Nanobody variants against the chaperone PapD

The target is the P pilus assembly chaperone PapD from Comamonadaceae, possibly a single domain of it.

Target sequence: MRSSLIAIAVAISACTTASATSSISFEADGYLLDVTVGDDSRPSIAALSFGMPGGKQSVVIPMRHIKVEAFDTQQKVLLLRFINPGDSTLPKDFILSVRNDAGVLTIDGKSSSGRFSWGV

Starting nanobody, numbered sequentially rather than by an antibody scheme: EVQLVESGGGLVQPGGSLRLSCAASGFIFDLSLMSWVRQAPGKGLEWVATIIPLVGTTDYVDSVKGRFTISRDNAKKSLYLQMNSLRAEDTAVYYCAKVLGLRGNYDYRGQGTLVTVSS

Co-folded model of the target and the binder:
């Protein structure tokens, strides 16, 4: 369908709620994805930071452009999809697939296999 | 190293059926997006079907919807394409592909298996 350009205003703020959040991460081939998880009775993804190979800074991906197709901290399964809305400051479309401590990132027609940390 | 080996092609009459198989190795099959693509004589590559890992959602090119079914068996590291109600226009070399990006080509594909639909 039509893409919408939306100003990114996803703030990762932990000052007042730091004890209620945790982060999980994927690293492979110079990519780094940090996923901030809300620690409520039903865990949800609160924020996503994306680092490119050779890049200087990670980019915060607005959650409205992320589709969480599976997320289960007990079964250790995660499936994320990002579709770029036409914003050149954001990465290309990607999919991250995770089971246990293994993950595969598919981006730009290539895939990178790496380790996934479920954190504490 | 990544390996994909297609099999199950052959000569079949219109209205017939074939089941294609793809044996995969050298990568994390269970977490990989897998596709079937095909190349008809004198034509470019055409995407046929995709299956998403974990949740198993499938999608198909319109010309094969209702006739073709993509499936996977993670224990056997195998991808399948069940092709029913075959038509002459389905004649092509069929390839198993590891990745199909929105703007890119496949990360890897096999050698292909020929399907010929002819009277």
């Amino acid at each position: 369908m039509r893409s919408s350009l939306i100003a990114i205003a996803v703030a990762i703020s932990a000052c007042t709620t730091a004890s209620a959040t945790s982060s999980i991460s994927f690293e492979a081939d110079g990519y780094l994805l940090d996923v901030t998880v809300g620690d409520d009775s039903r865990p949800s993804i609160a924020a996503l930071s994306f680092g490119m190979p050779g890049g200087k800074q990670s980019v915060v991906i607005p959650m409205r452009h992320i589709k969480v197709e599976a997320f289960d901290t007990q079964q250790k399964v995660l499936l994320l999809r990002f579709i770029n809305p036409g914003d050149s400051t954001l990465p290309k479309d990607f999919i991250l697939s995770v089971r246990n401590d293994a993950g595969v990132l598919t981006i730009d027609g290539k895939s990178s296999s790496g380790r996934f940390s479920w954190g504490v | 190293e990544v390996q994909l080996v297609e099999s199950g092609g052959g000569l079949v009459q219109p209205g017939g059926s074939l089941r294609l198989s793809c044996a995969a190795s050298g990568f994390i099959f269970d977490l990989s997006l897998m596709s079937w693509v095909r190349q008809a004589p004198g034509k470019g590559l055409e995407w046929v079907a995709t299956i998403i890992p974990l949740v198993g959602t499938t999608d198909y090119v319109d010309s094969v919807k209702g006739r073709f079914t993509i499936s996977r068996d993670n224990a056997k590291k195998s991808l399948y394409l069940q092709m029913n109600s075959l038509r002459a226009e389905d004649t092509a070399v069929y390839y198993c592909a590891k990745v199909l990006g929105l703007r890119g080509n496949y990360d890897y594909r096999g050698q292909g298996t020929l399907v010929t639909v002819s009277s």

All structures and binding effects described here are computed predictions, not experimental measurements.

Q: Leu54, in the binder's CDR2 loop, rests against target Val77 and Ser97. What does Leu54→Ile do?

A: The variant is predicted to bind more tightly and becomes the working design. Ile54 keeps Val77 but leaves Ser97, while binder Leu31 gains contact with target Arg99. Branching closer to the backbone may let this hydrophobic side chain settle better against the target's strands.

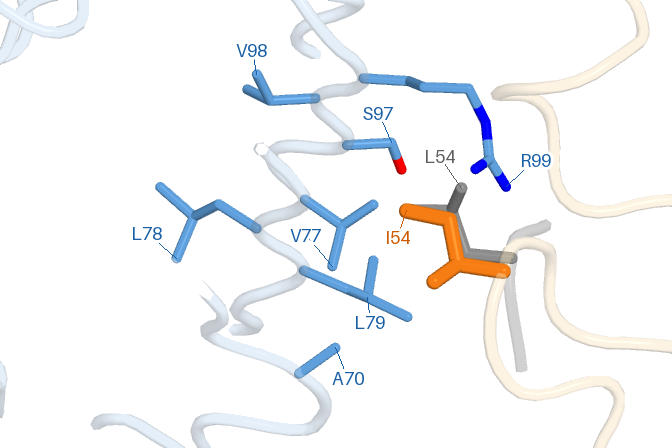
Leu54→Ile, with the old side chain in gray, the new one in orange and target residues, including Val77, Leu79 and Ser97, in blue. Only one of the repeated predictions is pictured each time, with dashes for its possible hydrogen bonds; the text counts only contacts that most of the models share.

Q: Arg103, in the binder's CDR3, forms a salt bridge with target Asp93. How does Arg103→Gln fare?

A: It ranks about the same and is not kept. Neutral glutamine hydrogen-bonds to Asp93 instead, suggesting that the charge pairing adds little.

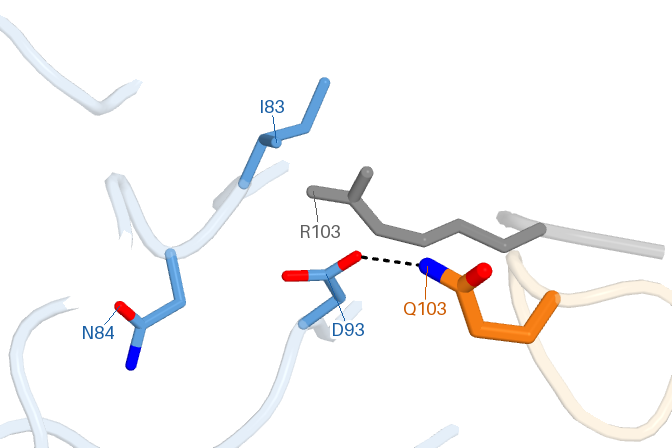
Arg103→Gln beside target Ile83, Asn84 and Asp93.

Q: What if Arg103→His replaces the same salt-bridging arginine?

A: Predicted binding is essentially unchanged, so arginine stays. Histidine also hydrogen-bonds to target Asp93, and its shorter, mostly neutral side chain seems to serve equally well.

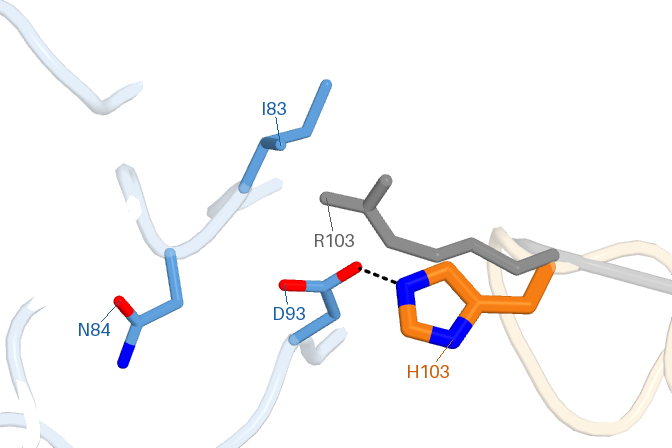
Arg103→His with target Ile83, Asn84 and Asp93.

Q: Binder Leu31, in CDR1, nestles among target Ser97, Val98, Arg99, Ala102, Gly103 and Val104, with a backbone hydrogen bond to Ser97. What follows from Leu31→Arg?

A: The variant is a far poorer predicted binder and is dropped. It cannot be placed reliably on the target, so its contacts are unknown. A long, charged side chain probably suits this snug, largely nonpolar site badly, especially beside Arg99.

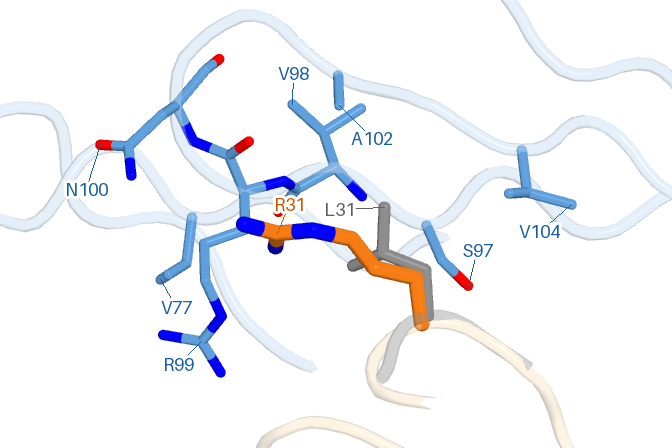
Leu31→Arg laid onto the working design's pose, near target Ser97, Arg99 and Val104.

Q: Arg103→Glu reverses the binder charge that pairs with target Asp93. What is the effect?

A: The ranking hardly moves, and the working design stands. Glu103 has no lasting contact with the target, while binder Ile54 and Val55 both reach target Leu79. Glutamate may simply stay clear of the like-charged aspartate.

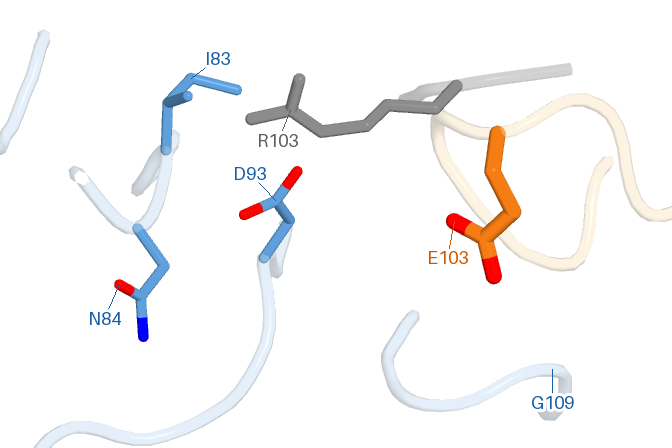
Arg103→Glu with target Ile83, Asn84, Asp93 and Gly109.

Q: Binder Leu33, in CDR1, leans on target Ile95. What does Leu33→Pro change?

A: The variant ranks about level and is not adopted. Proline still meets Ile95, so a compact nonpolar ring appears sufficient, and the loop seems to accept its backbone constraint.

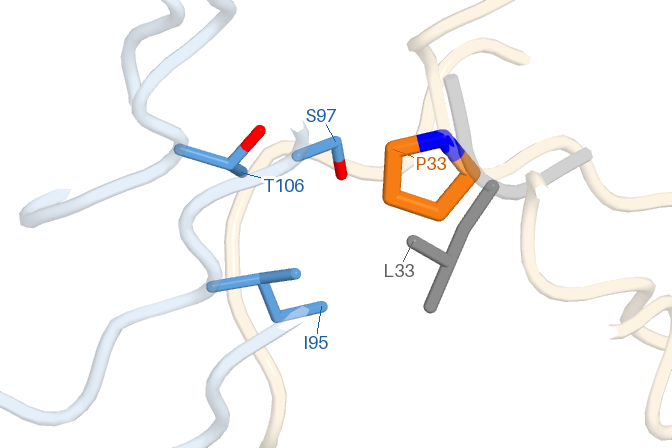
Leu33→Pro near target Ile95, Ser97 and Thr106.

Q: Leu31→Phe puts an aromatic ring where the binder's leucine lies between target Ser97 and Val104. How does it rank?

A: It ranks far lower, and leucine stays. No dependable binding arrangement emerges. Hydrophobicity alone seems insufficient here, perhaps because a broad, rigid ring cannot fit the space that leucine fills.

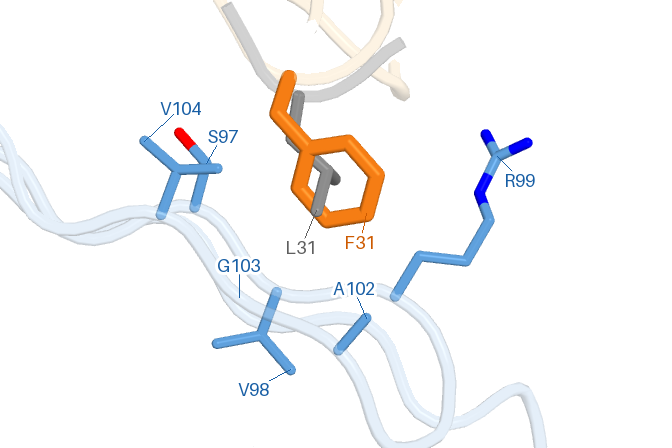
Leu31→Phe among target Ser97, Val98, Arg99 and Val104.

Q: Binder Asn105, in CDR3, only grazes target Gly109. What happens with Asn105→Pro?

A: The variant is predicted to bind more weakly and is set aside. Pro105 makes no consistent target contact. Binder Lys98 gains a hydrogen bond to target Ser111, but binder Leu102 and Arg103 part from target Ile95 and Asp93, respectively. Proline restricts the backbone and lacks an amide hydrogen, so it may reshape the surrounding loop.

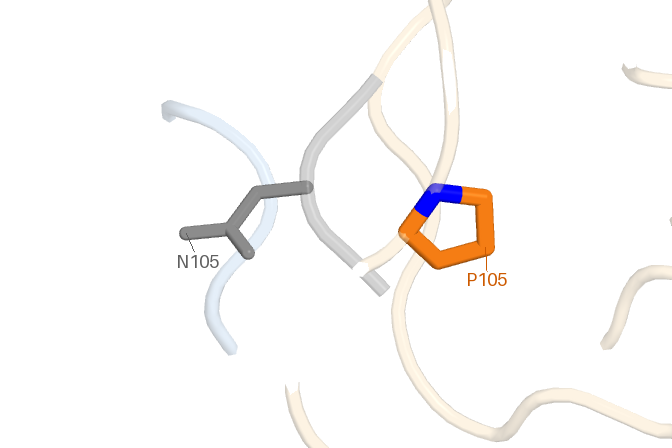
Asn105→Pro, with the earlier binder laid onto the new pose and no target residue close enough to draw.

Q: Binder Ile28, in CDR1, sits against target Val104. Where does Ile28→Phe land?

A: It ranks lower, so isoleucine remains. Phenylalanine touches Val104 and also reaches target Ser113, so the contacts alone do not explain the decline.

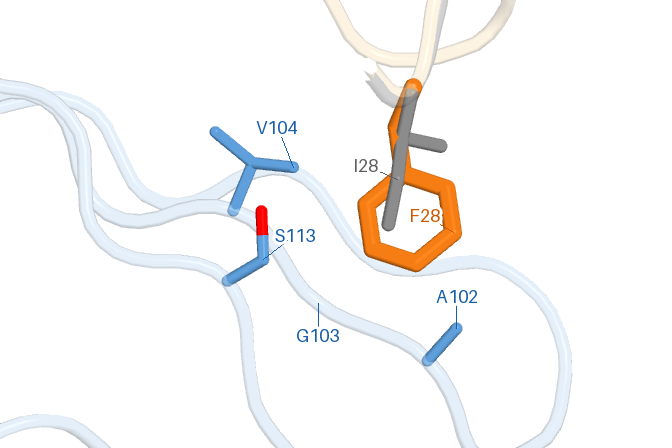
Ile28→Phe beside target Ala102, Gly103, Val104 and Ser113.

Q: Leu31→Thr brings a small polar side chain to the binder position lodged against target Ser97 to Arg99 and Ala102 to Val104. What results?

A: This is a poorer predicted binder and is not kept. The nanobody shifts, with Thr31 touching Val104 and making its backbone hydrogen bond to target Ser111. Binder Leu33 moves from target Ile95 to Thr106, and binder Pro53 and Ile54 engage Ser97. Binder Ile28 and Leu100 lose target Val104 and Gly109, respectively. Threonine may be too short and polar to hold the original alignment.

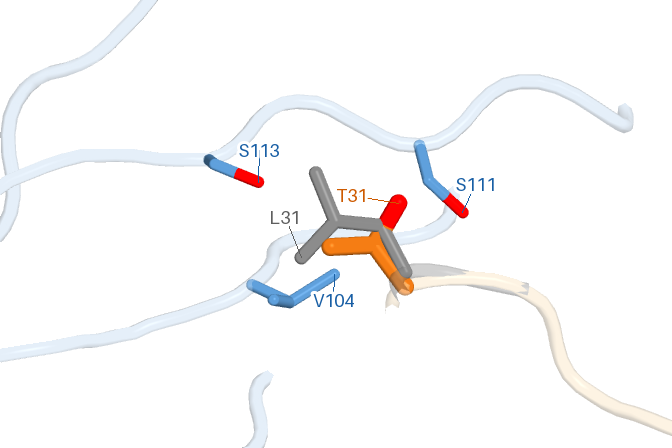
Leu31→Thr with target Val104, Ser111 and Ser113, the earlier binder laid onto the new pose.

Q: Arg103→Ser shortens the binder side chain that bridges to target Asp93. How does it compare?

A: It ranks much the same, and arginine is retained. Serine makes no stable target contact. Together with the glutamine, histidine and glutamate variants, this suggests that the link to Asp93 is dispensable.

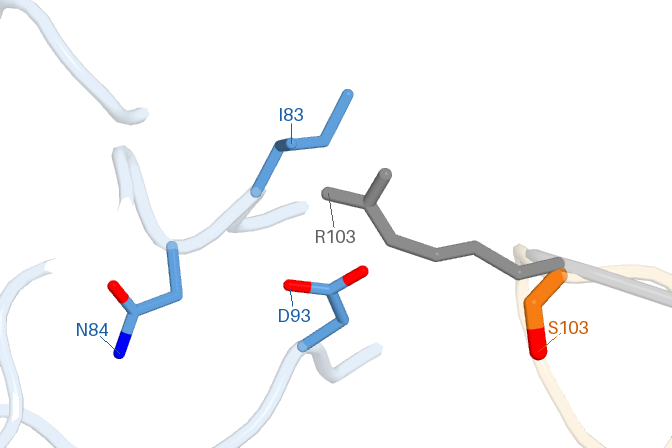
Arg103→Ser near target Ile83, Asn84 and Asp93.

Q: What does Leu33→Val do where the binder's leucine meets target Ile95?

A: Predicted binding is about equal, and the substitution is not carried forward. Valine only brushes Ile95. As with proline, a smaller nonpolar residue seems adequate here.

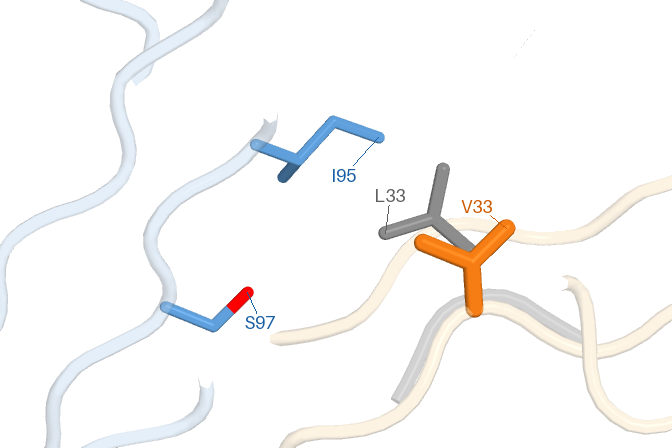
Leu33→Val beside target Ile95 and Ser97.

Q: Leu31→Tyr offers a ring with a hydroxyl in place of the binder leucine held between target Ser97 and Val104. What is the outcome?

A: The variant is predicted to bind far more weakly and is discarded. Its position on the target is uncertain. As with phenylalanine, bulk is the likely obstacle, and a possible hydrogen bond apparently cannot compensate.

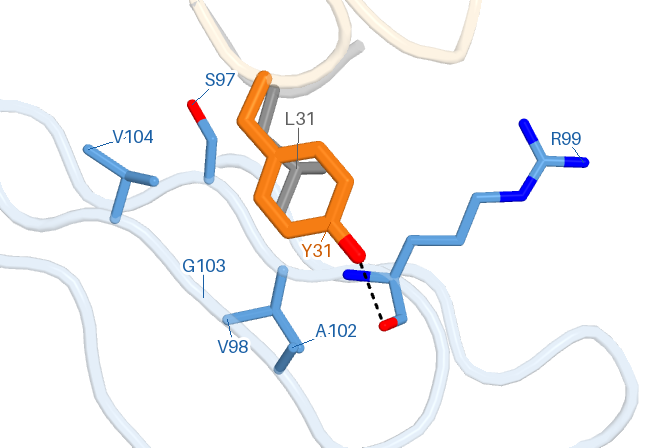
Leu31→Tyr among target Ser97, Arg99, Ala102 and Val104.

Q: Ile28→Asn places an amide where the binder's isoleucine touches target Val104. How does that fare?

A: It ranks lower, leaving the working design unchanged. Asn28 has no persistent target contact, and the nanobody moves. Binder Leu31 leaves target Ser97 and Val98 for Ser113 and a backbone hydrogen bond to Ser111, while binder Leu33 picks up target Thr106. Since phenylalanine also ranks lower, position 28 seems to prefer a medium-sized aliphatic side chain.

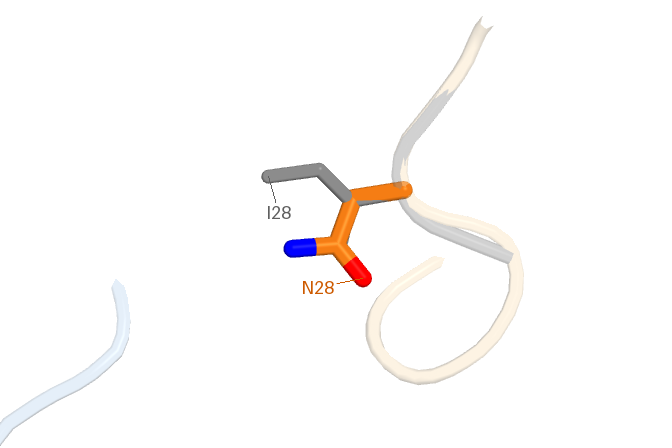
Ile28→Asn, with the earlier binder laid onto the new pose and no target residue near enough to show.

Q: Binder Val99, in CDR3, makes only glancing contact with target Thr106. What comes of Val99→Ser?

A: The variant is a better predicted binder and becomes the working design, now carrying Leu54→Ile + Val99→Ser. Ser99 still only skims Thr106. Elsewhere, binder Ile54 and Val55 gain target Ser97 and Leu79, respectively, and binder Lys98 hydrogen-bonds to target Ser111, while binder Arg103 loses its salt bridge. The benefit is probably indirect, with the smaller residue letting CDR3 settle differently.

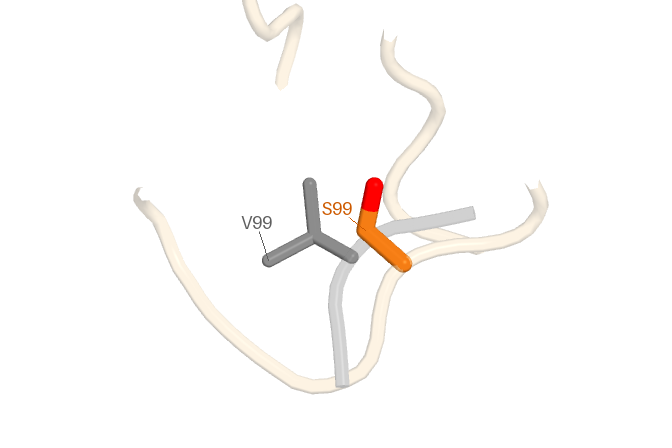
Val99→Ser, with no target residue close enough to draw.

Q: Binder Leu102, in CDR3, lies against target Arg81 and Ile95. What does Leu102→Ile bring?

A: It ranks about even with the working design and is not kept. Ile102 holds Arg81 but loses Ile95, while binder Ile54 regains target Val77. These small changes may offset each other.

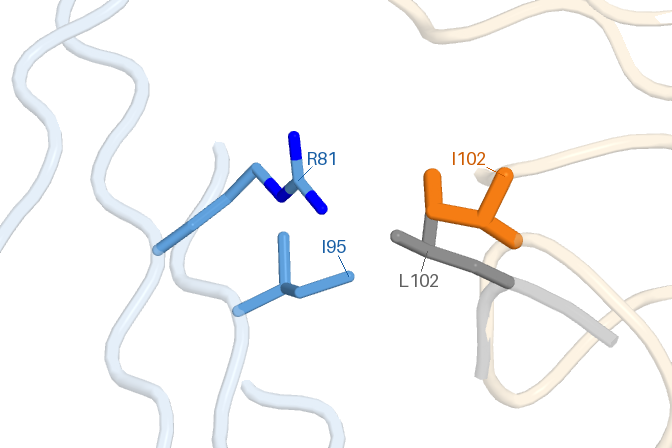
Leu102→Ile beside target Arg81 and Ile95.

Q: Leu31→Gln puts a flexible, neutral amide at the binder position surrounded by target Ser97 to Arg99 and Ala102 to Val104. How does it rank?

A: It ranks far lower and is dropped. The prediction gives no trustworthy placement on the target. Glutamine is neither charged nor aromatic, which suggests that the site needs leucine's nonpolar surface as well as its shape.

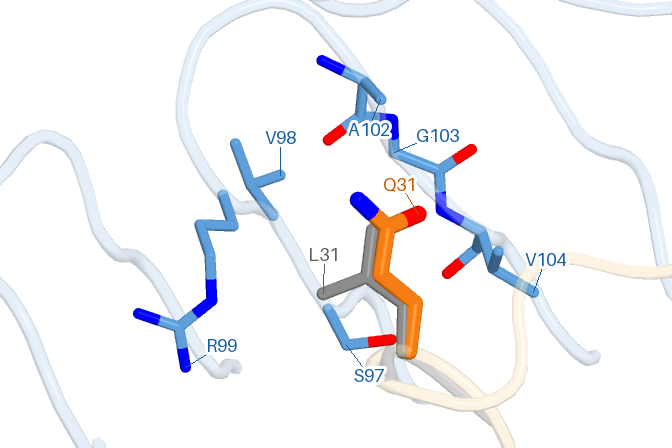
Leu31→Gln laid onto the working design's pose, near target Ser97, Val98, Arg99 and Val104.

Q: Binder Ile52, in CDR2, lightly touches target Glu69 and Leu79. What is the effect of Ile52→Leu?

A: The variant is predicted to bind more tightly and becomes the working design. Leu52 now presses against Leu79, which binder Val55 gives up, and binder Ile54 regains target Val77. Moving the branch farther from the backbone probably brings more nonpolar surface within reach of Leu79.

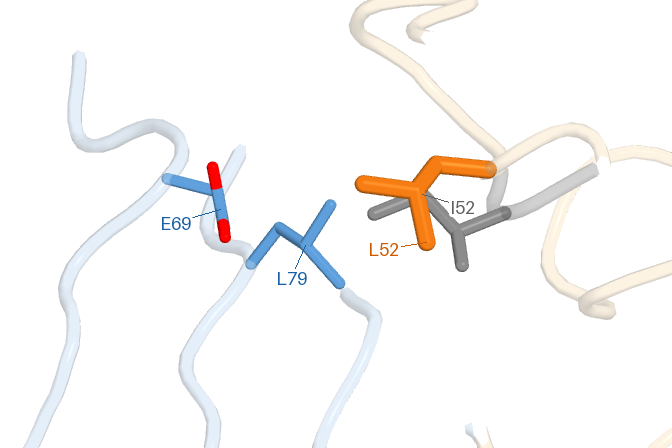
Ile52→Leu beside target Glu69 and Leu79.

The best design overall carries Ile52→Leu + Leu54→Ile + Val99→Ser. It ranks far higher than the starting nanobody, and its interface is predicted with moderate confidence.

Final sequence: EVQLVESGGGLVQPGGSLRLSCAASGFIFDLSLMSWVRQAPGKGLEWVATILPIVGTTDYVDSVKGRFTISRDNAKKSLYLQMNSLRAEDTAVYYCAKSLGLRGNYDYRGQGTLVTVSS

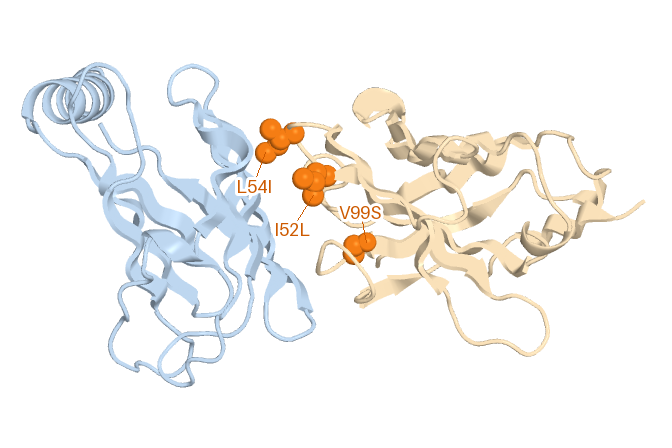
The whole final complex, with the target in pale blue, the binder in pale orange and the side chains from Ile52→Leu + Leu54→Ile + Val99→Ser as orange spheres.

Against this target, the predictions favor aliphatic side chains closely fitted to its strands. Binder Leu31 is the most demanding position tested, sitting between target Ser97 and Val104 with a backbone hydrogen bond to Ser97. Beside it, binder position 28 favors isoleucine against target Val104. In CDR2, branching matters: leucine is preferred at 52 against target Leu79, and isoleucine at 54 against target Val77.

In the binder's CDR3, the predictions favor serine over valine at 99. Binder Lys98 and Asp107 hydrogen-bond to target Ser111, and binder Leu100 covers target Thr106, Gly109 and Lys110, though no variant tests these positions. Binder positions 33 and 102 accept the nonpolar alternatives tried, and 103 needs no positive charge. The changes to avoid in the binder are aromatic, charged or polar residues at 31, phenylalanine or asparagine at 28, and proline at 105.